Q: The target is pyruvate synthase from unclassified Candidatus Bathyarchaeota.

Target sequence: MVDEIRLHGMGGQGVVACGELIAIAASYEDKFCRAFPMYGSARRGAPVLAFAQIGTKDEATRSMIYNPEYLLVLDPPMPEAMDVTQGLKERGVIIYNTTRTPDEAKAIFKKNIRRIGVVDATGIAVELIGRPIPNTVMLGTLAKTTGILKMESIFKAIDKRFPPKLAEPNKRAAQAGYDRATVKDYGK

Starting binder: SLEELVEKILEIMEVLAEIVKELKEAAEEEEKTSDDESAEEEYIGFLFGYRTAVVDITIAIKDDDLAKELLEKFFELNPDYDEIS

Predicted structure:
């Protein structure tokens, strides 16, 4: 089984780096992992897409993710401006940076999803990191919402990715993303 | 040795960073002289491909100190990455 994640945001929000952190975290759990940007869509000040795949060694692929099970939406206004759910699997999961409640957020997407995790990742990032870069907060919310990664592995990925001065606040931000997220399941 | 391999990768990263610099300059010139975005797309595509390769290497080598050295070198050579990603 391969967990396929598509990440959506704007340039400067750490979208590609978020996918990288997912892959690094998965490697500490002895899973096959890949992360890559969607080339050709990335420009400064423009929408950015990235992909992450987590699986067992025998299931790893090199293909683009057209039908993800999980969407990680880092940019709060983006879902109102464009359909980020194109290709999302039926009964998929959304992790969304928003101050809205789960029900309010779900209404924006107009999709039959089984679960949503919401968190004010930008606000938490300003509070704990001093910059409005939501990516590490969103990793904590991803873990809480889906359980596909352990927080310990996310912390190790942050330690690997950042020098110590930057790693410590980002680990606190990831933990806050876990603790403060609201997760809601939806029935059929 | 793994250390010798990492040293050679660091040297290659310097060459790739010079290409990034050239692509960035072309993109800046394009912005001033046309509405075309081809050079900007090439610059960002190359930079992201380069970063992706470095991250894949850091996952493969399993030595955290050497992996951090590669990631830190990337940041030194390519300071624009965080602004774009």

A: Every structure and every effect on binding here is a model's prediction, with nothing measured.

Q: Say we change the binder's tyrosine 43 to glutamine, aspartate 64 to phenylalanine and serine 85 to threonine. Gain, loss or no real change?

A: A large predicted loss. In the starting template, Asp64 hydrogen-bonds to target Tyr28 and pairs with target Lys160, while Ser85 bonds backbone to backbone with target Gly14, Val15 and Val16. Tyr43 has no steady contact. Losing the aspartate's bonds may hurt, but the variant has no reliable pose, and no change is isolated.

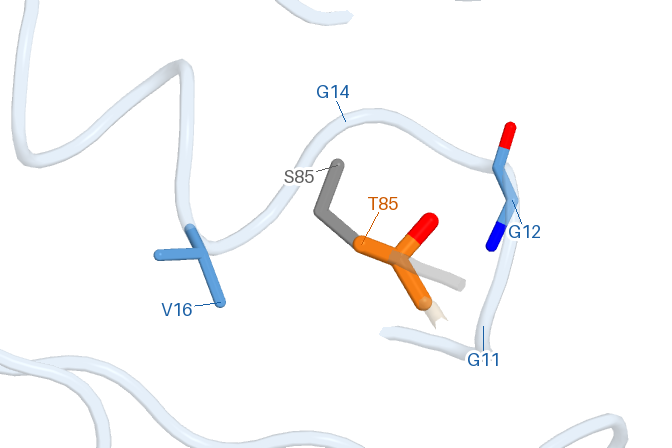
Serine 85 (gray) to threonine (orange), overlaid on the earlier pose, with target Gly11, Gly12, Gly14 and Val16 in blue. The close-ups each come from a single predicted structure, whose polar contacts are dashed; the discussion ignores those that don't recur across predictions.

Q: I'm tempted to skip glutamate 41 to tryptophan, isoleucine 44 to leucine and serine 85 to lysine. Would I miss a better binder?

A: No, predicted binding declines. The template's Ile44 rests against target Arg43, and its Glu41 has no regular partner. The variant's placement is uncertain, so contacts cannot explain the decline.

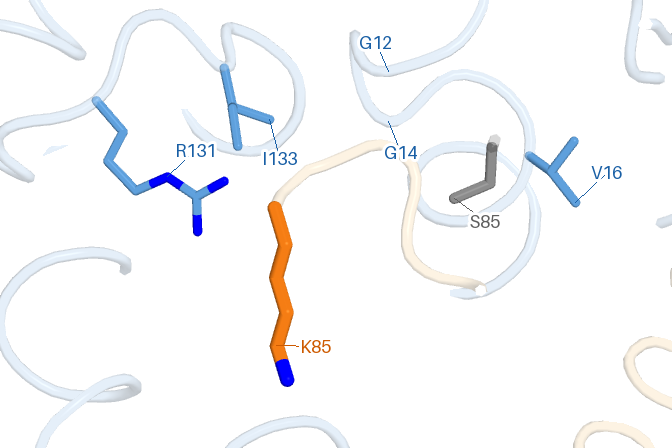
Serine 85 to lysine, overlaid on the earlier pose, with target Gly12, Gly14, Val16, Arg131 and Ile133.

Q: Where does serine 85 to phenylalanine alone stand against the template?

A: Behind it in predicted binding, with no dependable pose. Ser85 ends the binder, beside a glycine-rich target loop leading into a helix. A large ring plausibly crowds that close backbone pairing.

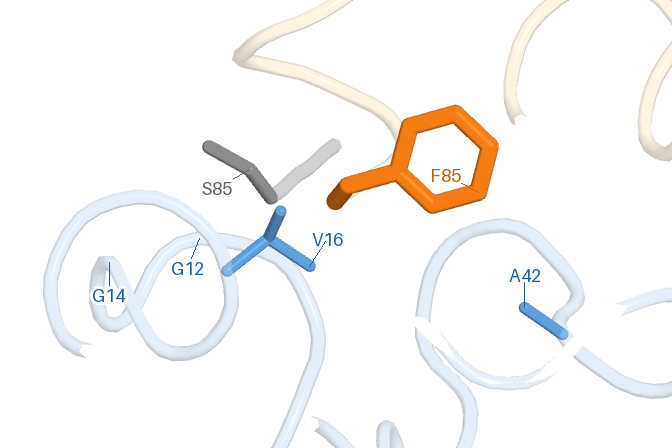
Serine 85 to phenylalanine, with target Gly12, Gly14, Val16 and Ala42.

Q: Is phenylalanine 48 to valine with leucine 71 to tyrosine expected to enhance or reduce affinity?

A: It is expected to reduce it. Phe48, in the binder's second helix, lies against target Val16, Pro37 and Tyr39; Leu71, in the third, touches target Lys160. Valine may underfill the ring's space, though the pose is uncertain and either change could be responsible.

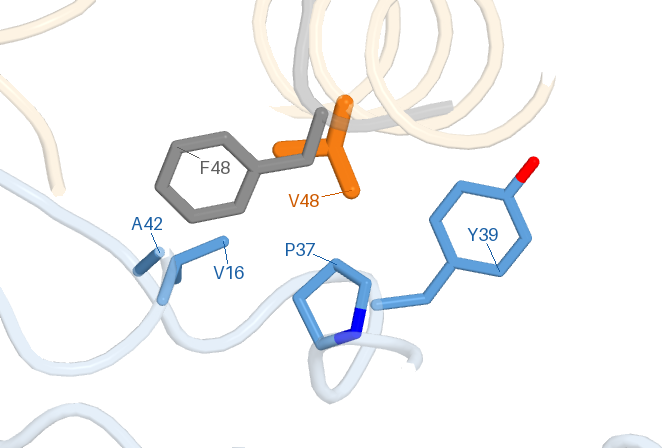
Phenylalanine 48 to valine, with target Val16, Pro37, Tyr39 and Ala42.

Q: Suppose we change lysine 68 to tyrosine and serine 85 to isoleucine. Gain, loss or neither?

A: A computed loss. Binder Lys68 hydrogen-bonds to the target's Asp159 backbone and leans on its Lys160. Tyrosine may forfeit that bond, and branched isoleucine may fit the tail poorly, but the new contacts are unresolved.

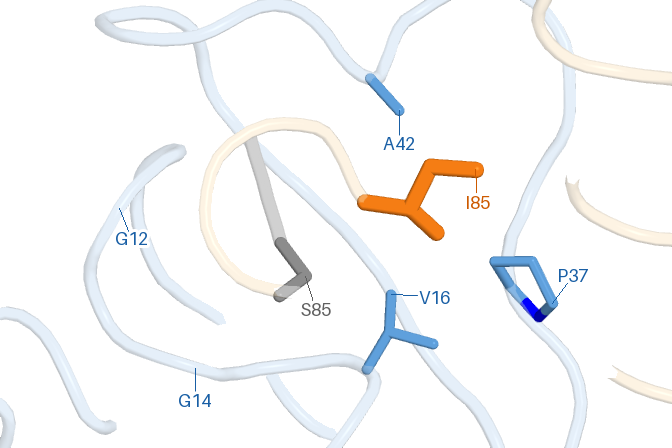
Serine 85 to isoleucine, with target Gly12, Gly14, Val16, Pro37 and Ala42.

Q: Would dropping tyrosine 43 to methionine with arginine 51 to valine mean missing a better binder?

A: No, modelled binding weakens, so the starting design remains the template. Its Arg51 forms a salt bridge with target Glu20, to which valine offers no polar group. Without a trustworthy pose, that explanation stays tentative.

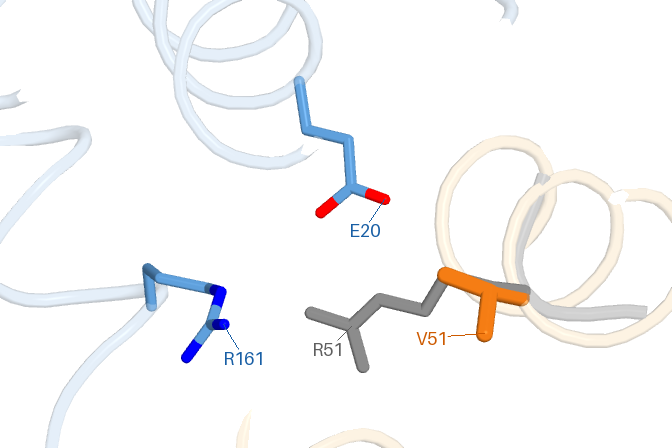
Arginine 51 to valine, overlaid on the earlier pose, with target Glu20 and Arg161.

Q: How does leucine 71 to asparagine with phenylalanine 75 to tryptophan compare with the template?

A: It is predicted to be ahead, and both changes carry forward. Where binder Leu71 simply touches target Lys160, Asn71 hydrogen-bonds to its backbone. Binder Phe75 has no steady contact, whereas the larger Trp75 reaches target Arg161. Either the amide or the broader ring could supply the gain.

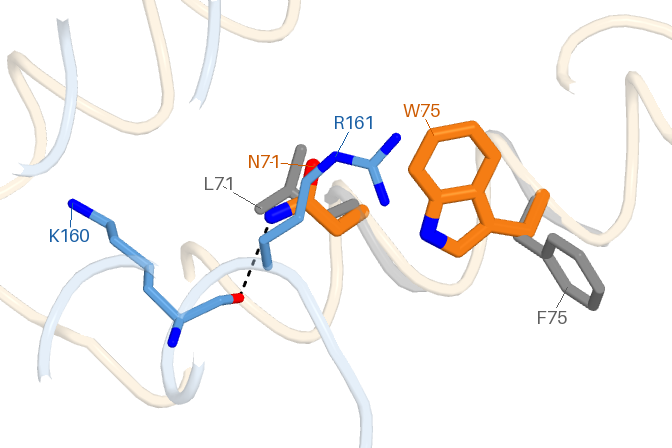
Leucine 71 to asparagine and phenylalanine 75 to tryptophan, with target Lys160 and Arg161.

Q: Should isoleucine 44 to tyrosine with arginine 51 to serine raise or lower affinity?

A: It is expected to raise it, and both join the template. Binder Ile44 at this point touches target Ala42; Tyr44 spreads across target Ala42, Arg43 and Arg44, hydrogen-bonding to the last one's backbone. Binder Arg51 pairs with target Glu20 but sits near the similarly positive target Arg161. Ser51 hydrogen-bonds to both, probably relieving repulsion. Packing shifts elsewhere too: binder Val55 gains contact with target Arg161 as binder Trp75 loses it. This step cannot divide the credit.

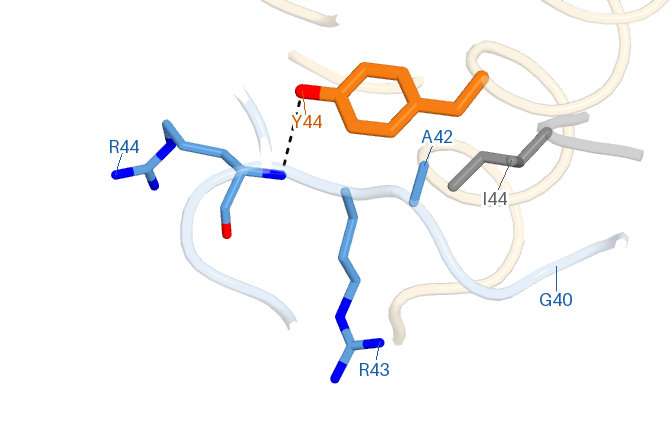
Isoleucine 44 to tyrosine, with target Gly40, Ala42, Arg43 and Arg44.

Q: Say we change serine 51 to glutamine and isoleucine 84 to glutamine. Gain, loss or little difference?

A: A large predicted loss, with no reliable placement. Binder Ile84 only grazes target Gly12, whereas Ser51 links target Glu20 and Arg161. Glutamine may hold its polar group too far out to copy that link, though either change could matter.

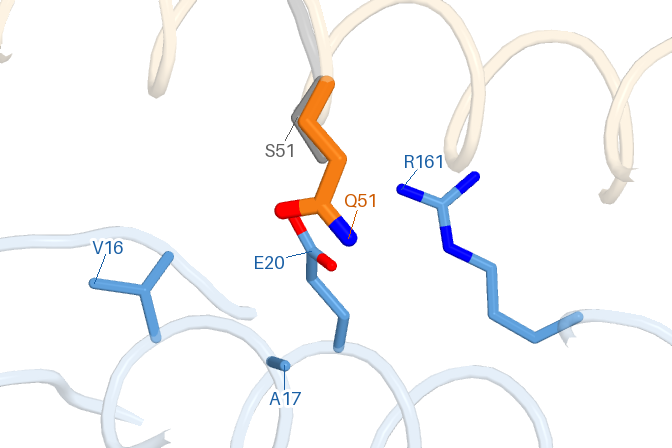
Serine 51 to glutamine, overlaid on the earlier pose, with target Val16, Ala17, Glu20 and Arg161.

Q: I'm tempted to drop serine 85 to asparagine. Would I miss a better binder?

A: Yes, it is predicted to bind better and enters the template. Ser85 now has backbone bonds to target Val15 and Val16. Asn85 keeps the first, nestles against target Gly14 and Val16, and hydrogen-bonds to the target's Ala17 backbone. A short amide plausibly suits the exposed backbone at a helix's start, outweighing packing lost by binder Asn71 and Trp75.

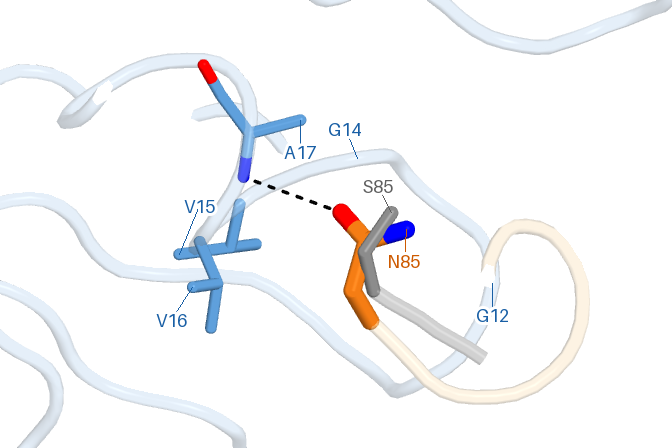
Serine 85 to asparagine, with target Gly12, Gly14, Val15, Val16 and Ala17.

Q: Where does tyrosine 81 to glutamate stand?

A: Far behind the template in the predictions, and its pose is unsettled. Tyr81, in the binder's tail, hydrogen-bonds to target Glu20. Glutamate replaces that donor with a negative charge, which likely repels this partner.

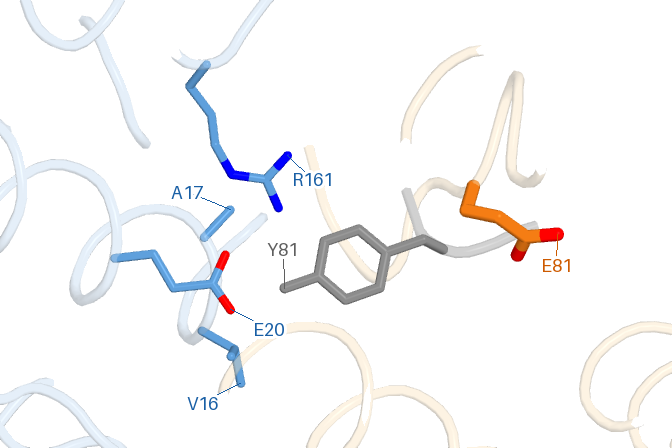
Tyrosine 81 to glutamate, with target Val16, Ala17, Glu20 and Arg161.

Q: Is combining glutamate 30 to glutamine, glutamate 37 to glutamine and glutamate 42 to alanine expected to enhance or reduce affinity?

A: It is expected to enhance it, and all three carry forward. Binder loop position 37 trades its salt bridge with target Arg43 for a hydrogen bond and stays packed there. Positions 30 and 42 have no steady target contact before or after. The binder becomes less negative, but the contacts do not explain the gain.

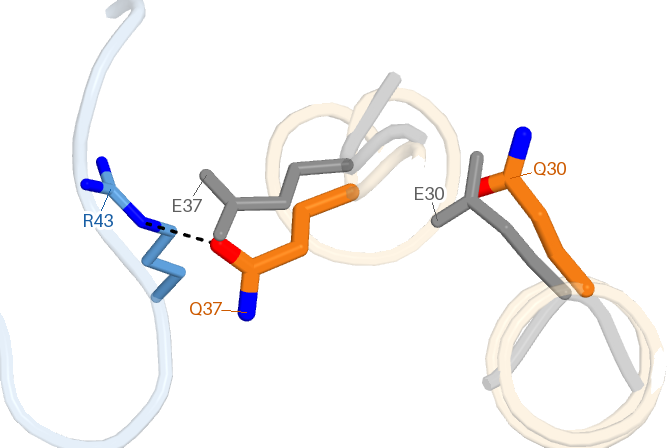
Glutamate 37 to glutamine and glutamate 30 to glutamine, with target Arg43.

Q: Suppose we change serine 51 to methionine. Gain, loss or neither?

A: A large computed loss, without a dependable pose. Methionine presumably cannot replace serine's hydrogen bonds to the charged target residues Glu20 and Arg161.

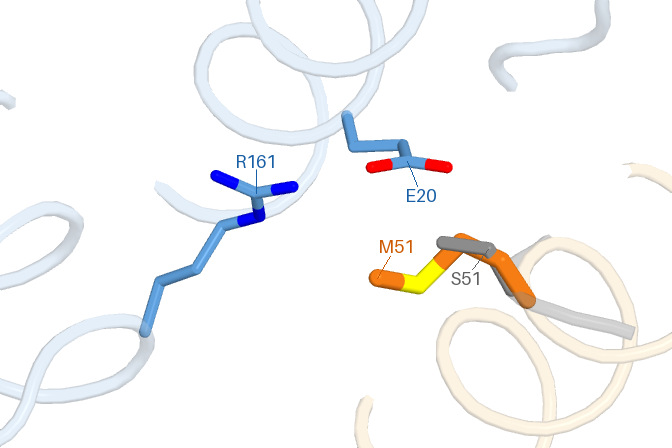
Serine 51 to methionine, with target Glu20 and Arg161.

Q: Would skipping tyrosine 44 to valine with asparagine 85 to valine cost me a better binder?

A: No, predicted binding falls sharply. Binder Val44 still touches target Ala42 and Arg43 but loses tyrosine's hold on target Arg44. Binder Val85 makes backbone bonds to target Val15 and Val16 but lacks the bond to target Ala17. Both losses may matter, despite added packing by the binder's third helix.

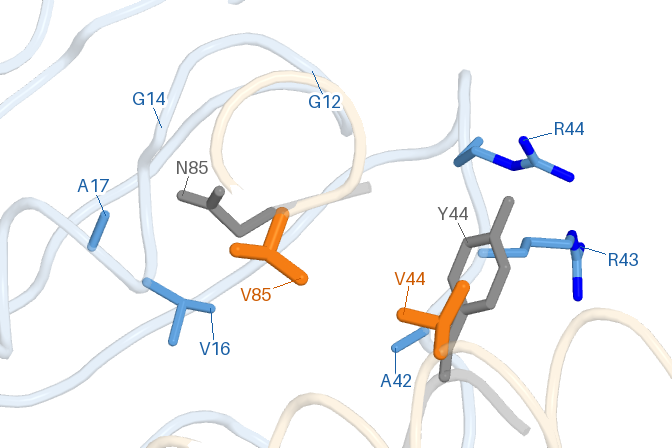
Asparagine 85 to valine and tyrosine 44 to valine, with target Gly12, Gly14, Val16, Ala17, Ala42, Arg43 and Arg44.

Q: Where does asparagine 85 to valine alone stand against the template?

A: Far behind in predicted binding, even with Tyr44 retained. Val85 pairs with the backbone of target Gly14 and Val15, but the bond to target Ala17 again disappears, suggesting that the amide matters. Binder Glu40 also loses its contacts with target Arg44, including a salt bridge.

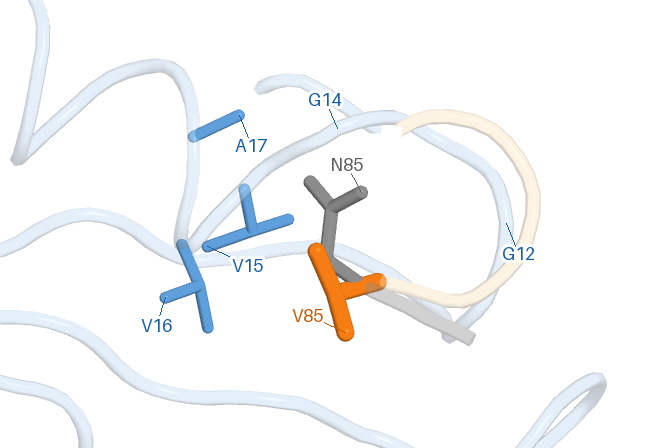
Asparagine 85 to valine, with target Gly12, Gly14, Val15, Val16 and Ala17.

Q: Which design is best overall?

A: The template carrying Gln30, Gln37, Ala42, Tyr44, Ser51, Asn71, Trp75 and Asn85. It has a confidently modelled interface and is predicted to bind far better than the start.

Its sequence: SLEELVEKILEIMEVLAEIVKELKEAAEEQEKTSDDQSAEEAYYGFLFGYSTAVVDITIAIKDDDLAKELNEKFWELNPDYDEIN

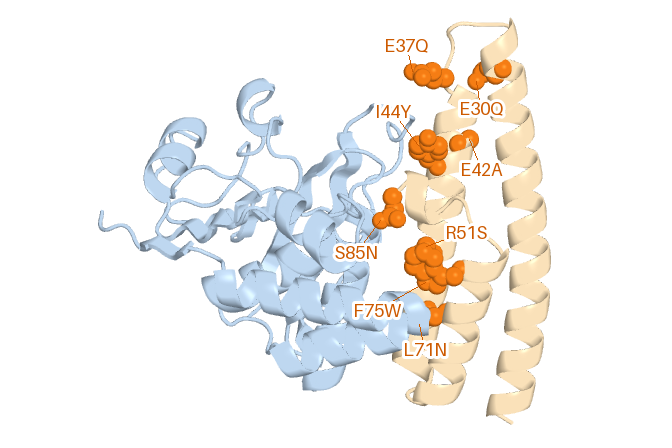
The final complex, with the target pale blue, the binder pale orange and side chains that differ from the start as orange spheres.

Q: What does this target want from a binder?

A: Along the binder's second helix, the predictions favor aromatic rings at 44 and 48, against the target's Ala42 to Arg44 loop and its Val16 and Pro37, though that evidence comes from combined changes. They favor a small hydrogen-bonding serine at 51, between target Glu20 and Arg161.

In the third helix, they favor Asn71 and Trp75 together, meeting the target from Lys160 to Pro163. In the tail, they favor Tyr81 as a donor to target Glu20, and Asn85 against the target backbone from Gly14 to Ala17. The best design also keeps nonpolar Val55 and Ile59 on target Ile24, and acidic Glu40, Glu41 and Asp64 opposite target Arg44, Arg43 and Lys160.

The predictions argue most directly against methionine at binder position 51, glutamate at 81, and valine or phenylalanine at 85.